Reading a nanobody interface on a bacterial prohead protease

The surface that this nanobody covers on its target, a bacterial prohead protease, brings together distant parts of the chain. The N-terminal helix, the end of a second helix with the loop after it, and several strands all contribute, offering a mixture of hydrophobic side chains, polar side chains and backbone.

The target sequence is: MNIKQHLLNTLKTDSVLNLTGDKKVHFIHANNPIAPYIEYMVISETGAEYSEGKENYTKYTVQVDIFSLGNYSELENEIKSVLINAGYCRDQAIDLYENKTGLYHKVMRFNISLPY

The nanobody starts as: EVQVVESGGGLVQPGGSLRLSCAASGFTPSERIAVMGWYRQAPGNQHERVAIIFLNGEAYYPDSVKGRFTISRDNAKNTGYLQMNSLKSEDTAVYYCATVAFSGSGSYSFYWGQGTQVTVSS

The predicted pose of the binder on its target:
Amino acid sequence: MNIKQHLLNTLKTDSVLNLTGDKKVHFIHANNPIAPYIEYMVISETGAEYSEGKENYTKYTVQVDIFSLGNYSELENEIKSVLINAGYCRDQAIDLYENKTGLYHKVMRFNISLPY
Amino acid sequence: EVQVVESGGGLVQPGGSLRLSCAASGFTPSERIAVMGWYRQAPGNQHERVAIIFLNGEAYYPDSVKGRFTISRDNAKNTGYLQMNSLKSEDTAVYYCATVAFSGSGSYSFYWGQGTQVTVSS
């Protein structure tokens, strides 16, 4: 098992997909997406706790991005809801704008720790 | 004080079944168990993850046990279960329950049980 598969499965639910333009969740880079669309990625993995110098738990930081021509509040809230309900903890969120494509860009980071 | 206690281990013949329980207690009302996992360790080996279940009920297994082991959880009781079917001699190990809990403040706490022995032998 890896966190990438769990993140994909958590995001790939009807409640999230129905709010997207293409009914898809894209890993790192969307190919021919239809806005509003989402990309997801694993940003980092680090040791969360050690015993006798051995890693006991791994902390993952994951990121989910929304790209949209307009309002994305409903999609944003649903992504937060499904991830929090799956055991992820909110970390940081940033609003950006993509000048070359004319898309609003929401960056959302979450973390979760798993036993090693 | 948080405690994680495994039970249900024992001696079983090949092809048999066992059900392990993981009772977690002592959490504050604001704490939730985000992840519960079962791990095993045979003498001379590193521990191996055999099942993990997330708060939303999604479960994952390595190929060595997929189709034979089923993890489940009762969130109201903070209790997890591992149903082990079609047991083989290579499943002989000490089985540990591991939990990851989080509070409303976004921090995680980690707890392991003491383990329960599973022995599969004719």

All structures and changes in binding described here come from computation, not experiment. Nanobody residues are numbered sequentially, without an antibody numbering scheme. Each variant is made from, and compared with, the best design so far, called the reference. The first reference is the starting design, which cannot be placed reliably on the target.

What does an added hydroxyl do in CDR2, with F54Y? Predicted affinity is lower. The swap makes the tip of the ring more polar, but neither design has a dependable pose, so contacts cannot explain the loss.

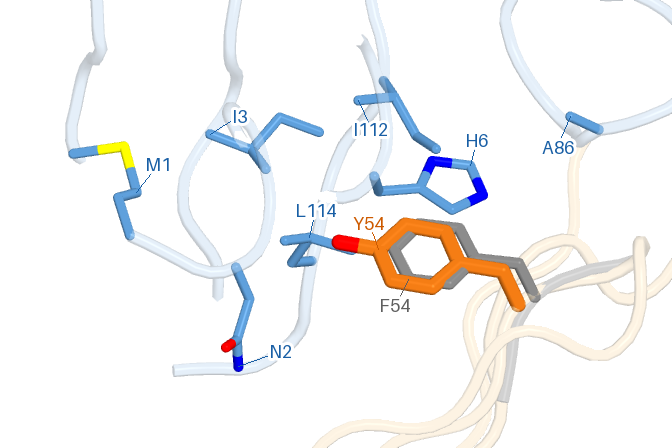
F54Y near target I3, H6, I112 and L114, with the old side chain gray, the new one orange and target residues blue. Each close-up shows one of several predicted models, with close polar atoms joined by dashes; the description keeps to bonds found in a majority of the models.

How does a larger hydrophobic side chain fare in CDR1, with V35F? The swap is predicted to be damaging. Phenylalanine needs much more room than valine, though with the placement still uncertain, crowding is only a guess.

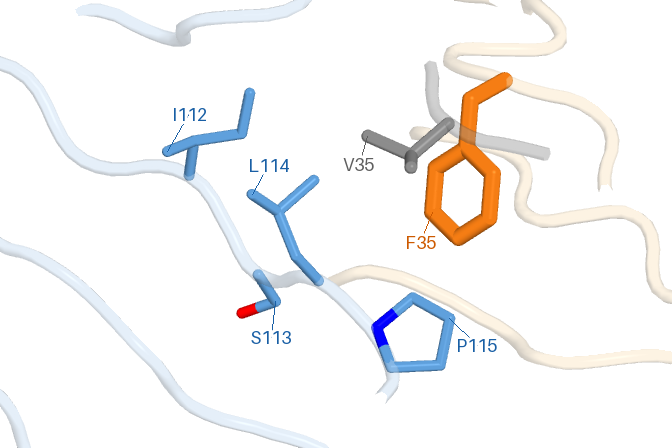
V35F beside target I112, S113, L114 and P115.

What if two CDR2 aromatics change together, as F54L and Y60F? Predicted binding is reduced. One position loses its ring and the other its hydroxyl. No trustworthy pose emerges, and the effects of the two swaps cannot be separated.

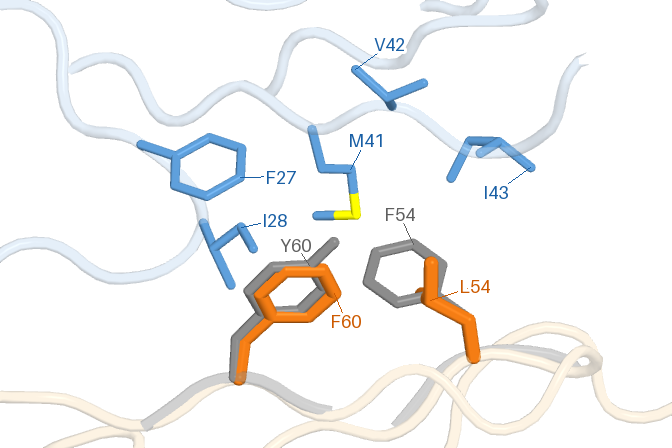
F54L and Y60F, with the old binder laid onto the new pose, near target F27, I28, M41, V42 and I43.

And trading a CDR3 ring for a small branched side chain, with F102V? Predicted affinity is higher, and this variant becomes the reference. The nanobody now has a credible pose, with its V102 resting against target C89. A compact side chain may fit this spot more easily, although there are no reliable earlier contacts for comparison.

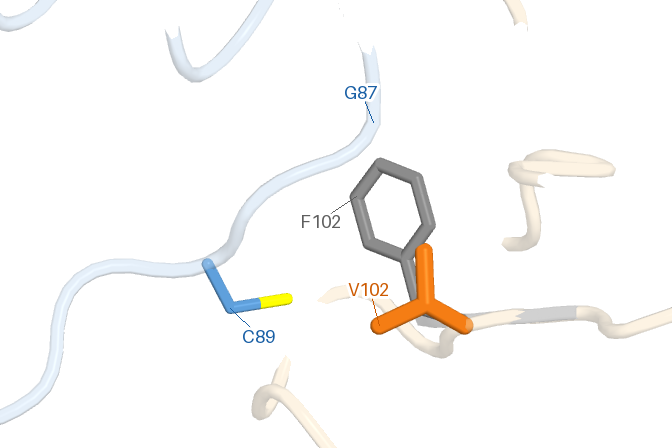
F102V beside target G87 and C89.

What follows from reversing a charge in CDR1, with R32D? Predicted binding is reduced. In the reference, binder R32 hydrogen-bonds to the backbone of target I84, near the end of a helix. Aspartate is much shorter and cannot donate a hydrogen bond to a carbonyl, which may be why the variant has no clear placement.

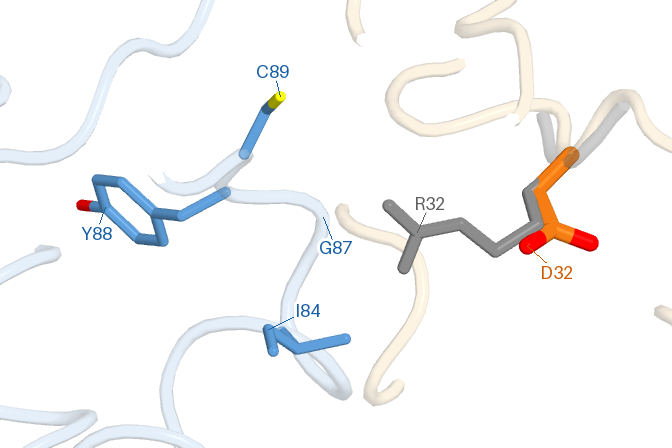
R32D near target I84, G87, Y88 and C89.

Suppose a polar CDR2 residue turns hydrophobic, as in N56I: what then? Predicted affinity is far lower. Binder N56 lies against target A86, whereas the isoleucine variant cannot be positioned with confidence. The site may need a small polar group, or the backbone shapes that asparagine readily adopts in loops.

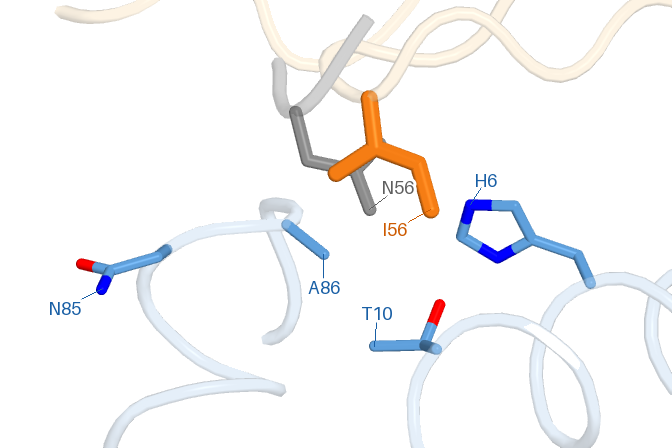
N56I among target H6, T10, N85 and A86.

How does isoleucine compare with phenylalanine in CDR2, with F54I? This swap is predicted to be severely damaging. Binder F54 touches target M1, I3 and H6 at the N-terminal end and I112 and L114 on the C-terminal strand. With isoleucine the pose becomes uncertain, suggesting that hydrophobic character alone cannot replace a flat ring bridging the two regions.

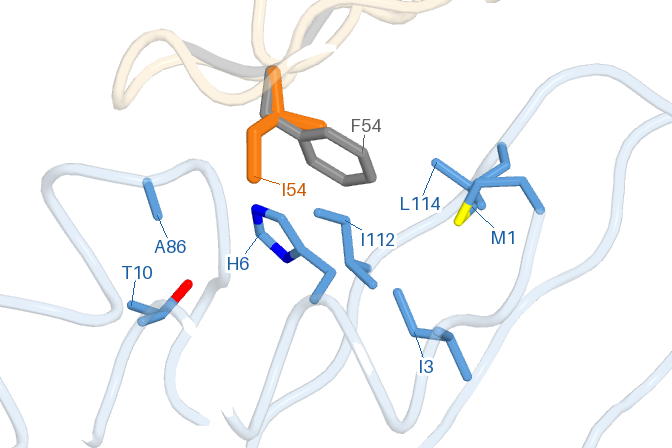
F54I, with the variant laid onto the earlier design's pose, near target M1, I3, H6, I112 and L114.

What happens when a methyl group in CDR3 becomes a hydroxyl, with V100T? Predicted binding is improved, and the swap is carried forward. Binder V100 lies along target S113, L114 and P115. Threonine keeps the contact with S113 and adds a hydrogen bond to its backbone. That bond, made with almost no change in shape, plausibly accounts for the gain.

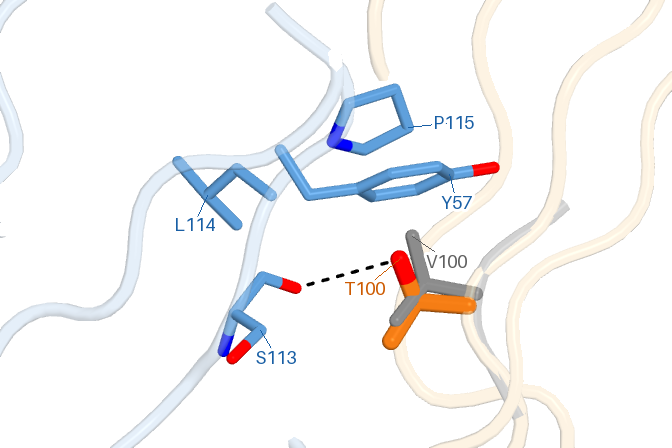
V100T beside target Y57, S113, L114 and P115.

What about a ring with a polar tip in CDR2, with N56Y? Predicted binding is greatly reduced. The reference pose, with the asparagine against target A86, gives way to an unreliable one. Since isoleucine and tyrosine both fare badly, the position seems to suit something smaller and more polar than either.

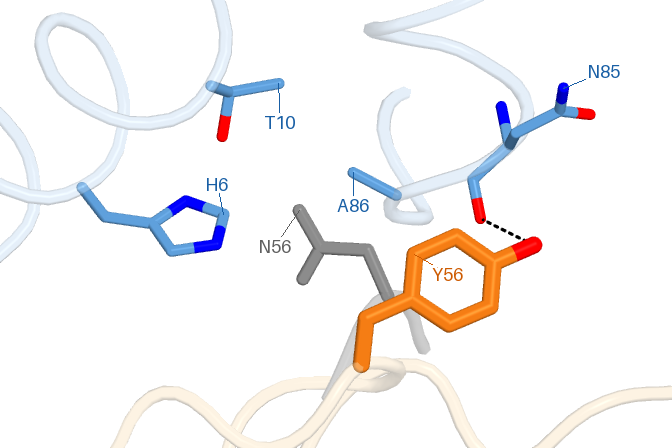
N56Y among target H6, T10, N85 and A86.

Where does a small polar side chain in CDR1, V35S, leave the design? Predicted binding is essentially unchanged, and the reference stays. Binder V35 contacts target I112, L114 and P115, while serine only grazes L114. Elsewhere, the hydrogen bond from binder T100 disappears, as does some packing by binder F54 and L55. In return, binder Y108 bonds to the backbone of target C89, and binder F110 meets target L114 and P115. These gains may offset the losses.

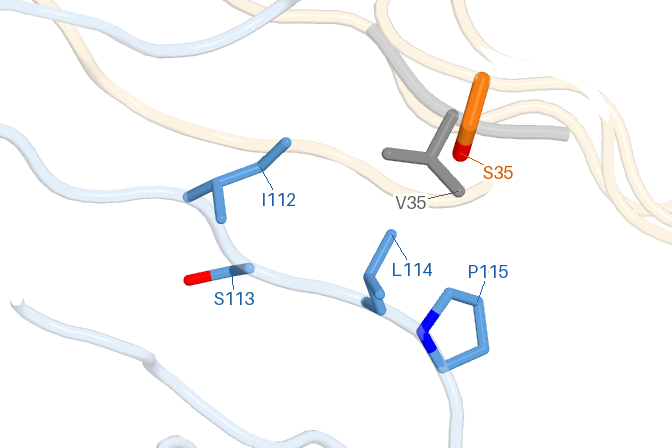
V35S beside target I112, S113, L114 and P115.

And what does serine do in CDR2, as F54S? Predicted affinity is much lower. The ring that spans target M1, I3, H6, I112 and L114 is gone, and no convincing pose remains. Serine is probably too small and polar to cover this largely hydrophobic patch.

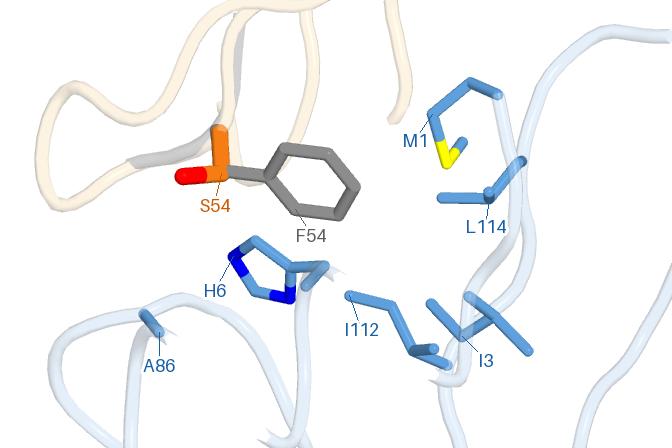
F54S, with the variant laid onto the earlier design's pose, near target M1, I3, H6, I112 and L114.

What comes of enlarging two CDR3 neighbours, with Y108W and S109T? The pair is predicted to be advantageous, and both swaps enter the reference. Binder Y108 hydrogen-bonds to the backbone of target G87 and N111 and contacts C89, I112 and S113. Tryptophan keeps I112 and S113, bonds to N111, and extends the packing to target Y57 and K59, with a backbone hydrogen bond to Y57.

Elsewhere, binder R32, L55 and N56 gain bonds to the backbone of target Y88, A86 and N85, respectively, while binder V35 and F110 give up some packing. Neither serine nor threonine at binder position 109 makes lasting contact with the target. The broader ring is thus the likelier cause, but this variant does not isolate it.

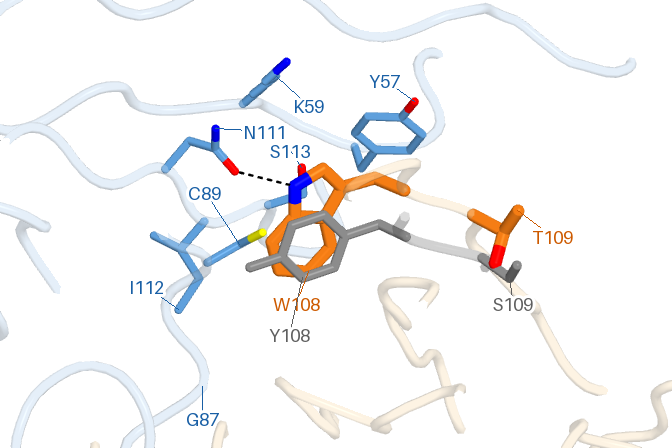
Y108W and S109T near target Y57, K59, N111, I112 and S113.

How does a smaller, more polar ring behave there, with W108H? Predicted affinity is lower. Histidine hydrogen-bonds to target N111 and S113 and stays against that strand, but it lacks tryptophan's contacts with target Y57 and K59. Binder T100 and F110 also lose some packing. Reaching across to the second strand appears to be worth more than the new polar contact.

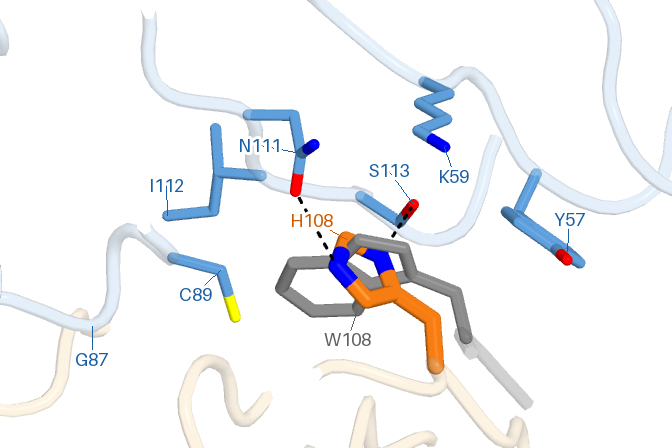
W108H near target Y57, K59, N111, I112 and S113.

What does Y60F do in CDR2 when made alone? Predicted binding is improved, giving a new reference. Binder Y60 touches target M1 and H6 and hydrogen-bonds to N9. Phenylalanine gives up that bond and settles against target N2, Q5 and H6. Binder A34 and V35 gain packing on target I112 and L114, respectively, though binder I52 loosens from L114. Binder N56 exchanges its backbone bond with target N85 for a bond to H6.

Without its hydroxyl, the ring may sit better along the helix. The earlier loss alongside F54L could therefore have come from F54L, although the rest of the nanobody also differs now.

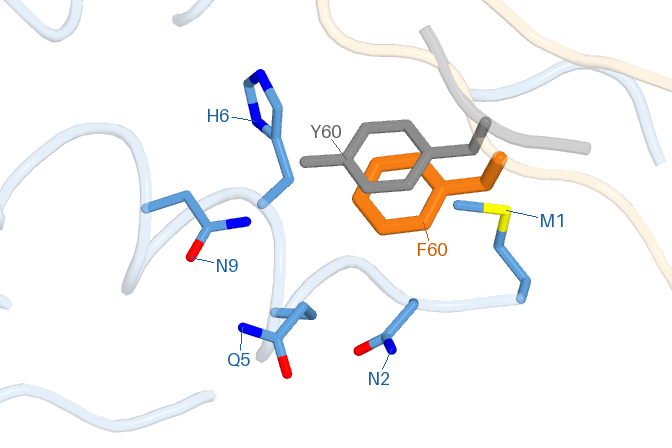
Y60F beside target M1, N2, Q5, H6 and N9.

What is the effect of more aliphatic bulk in CDR1 and CDR3, with V35I and T100L? Together they are predicted to be highly damaging. In the reference, these two binder residues cover target Y57 and the stretch from I112 to P115. Afterwards, isoleucine touches only L114, and leucine touches only S113, without threonine's hydrogen bond. The pose shifts, and framework Y39 loses its hold on target P115. The added bulk may push the nanobody out of register, but either swap could be responsible.

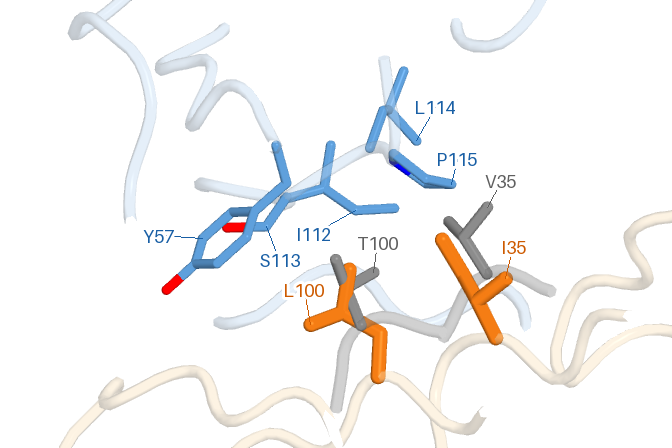
V35I and T100L near target Y57, I112, S113, L114 and P115.

How does a plain benzene ring compare with the indole in CDR3, with W108F? Predicted affinity is far lower. Phenylalanine contacts target C89, N111, I112 and S113, but it misses Y57 and K59 and makes neither the bond to Y57 nor the bond to N111. Framework H47 also loses its bond to the backbone of target Y116. Taken with tyrosine and histidine, this suggests that the site rewards both tryptophan's reach and its ability to donate a hydrogen bond.

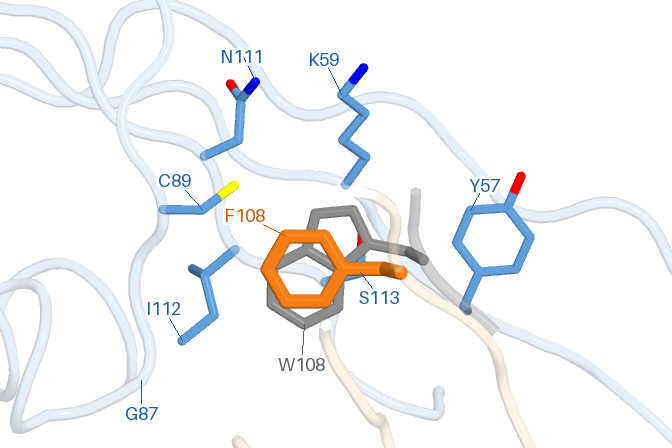
W108F near target Y57, K59, C89, N111, I112 and S113.

What if R32M in CDR1 is combined with I52F in CDR2? Predicted binding is sharply reduced. Binder R32 bonds to the backbone of target I84 and Y88, whereas methionine merely brushes I84. Binder position 52 is marginal either way, skimming target L114 as isoleucine and P115 as phenylalanine. Framework H47 and R49 lose their bonds to the target's C-terminal backbone, although Y39 gains a bond there. Losing arginine's bonds is a reasonable explanation, in line with R32D, but I52F may share the blame.

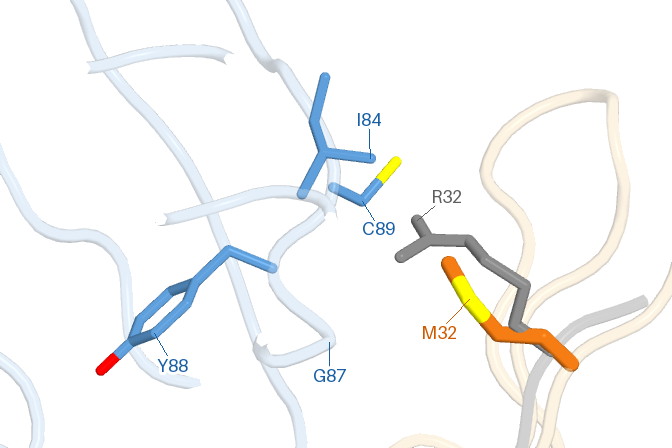
R32M near target I84, G87, Y88 and C89.

What does a larger aromatic do in CDR2, with F54W? Predicted affinity is much lower. Tryptophan keeps phenylalanine's contacts with target I3, H6 and I112, loses L114, and adds M1, G87 and Y88. Binder F110 and W112 gain packing on the C-terminal strand, but binder A34 parts from target I112, and binder V35 from I112 and P115. The larger ring may disturb the fit of its neighbours, so touching more of the target is no guarantee of a better interface.

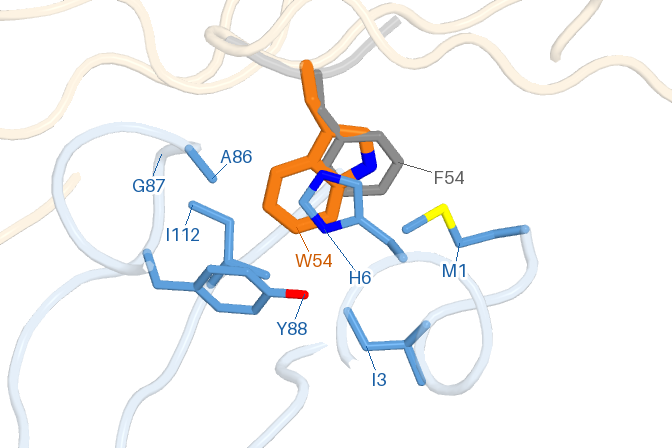
F54W among target M1, I3, H6, G87, Y88 and I112.

The best design overall carries Y60F, V100T, F102V, Y108W and S109T. Its predicted affinity is far higher than that of the starting design, and its interface is modelled with confidence.

Its sequence is: EVQVVESGGGLVQPGGSLRLSCAASGFTPSERIAVMGWYRQAPGNQHERVAIIFLNGEAFYPDSVKGRFTISRDNAKNTGYLQMNSLKSEDTAVYYCATTAVSGSGSWTFYWGQGTQVTVSS

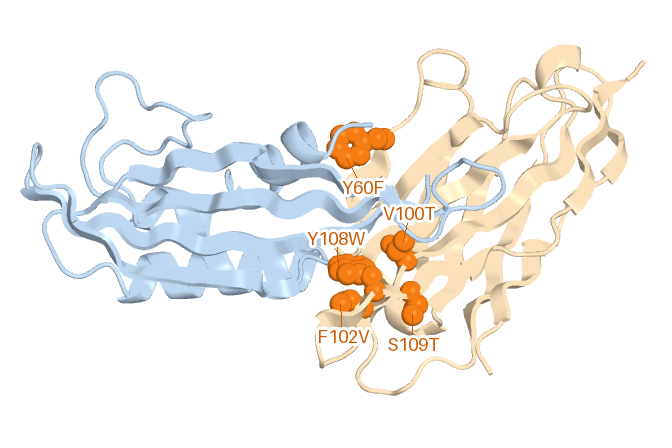
The whole final complex, with the target pale blue, the binder pale orange and the side chains that differ from the start as orange spheres.

What, then, does this target want from a binder? Along its strands, the predictions favor a CDR3 with closely matched side chains. Tryptophan at binder position 108 reaches from target N111, I112 and S113 across to Y57 and K59. Threonine at 100 bonds to the backbone of target S113, and a compact valine at 102 meets target C89. Threonine at 109 accompanies these without a demonstrated role of its own.

Toward the helices, the predictions favor phenylalanine at binder position 54, joining target I3 and H6 to I112 and L114, and another phenylalanine at 60 along the N-terminal helix. Polar contacts surround this packing. Binder N56 bonds to target H6 and T10, and binder R32 to the backbone of target I84 and Y88. Framework Y39, H47 and R49 bond to the backbone of target P115 and Y116, though no swap tests them directly.

The predictions argue against making binder F54 smaller, larger or more polar, putting bulky hydrophobic residues at 56, shrinking the ring at 108, or giving up arginine at 32. Binder position 35 tolerates serine, but variants with extra bulk there, alone or together with leucine at 100, have lower predicted affinity.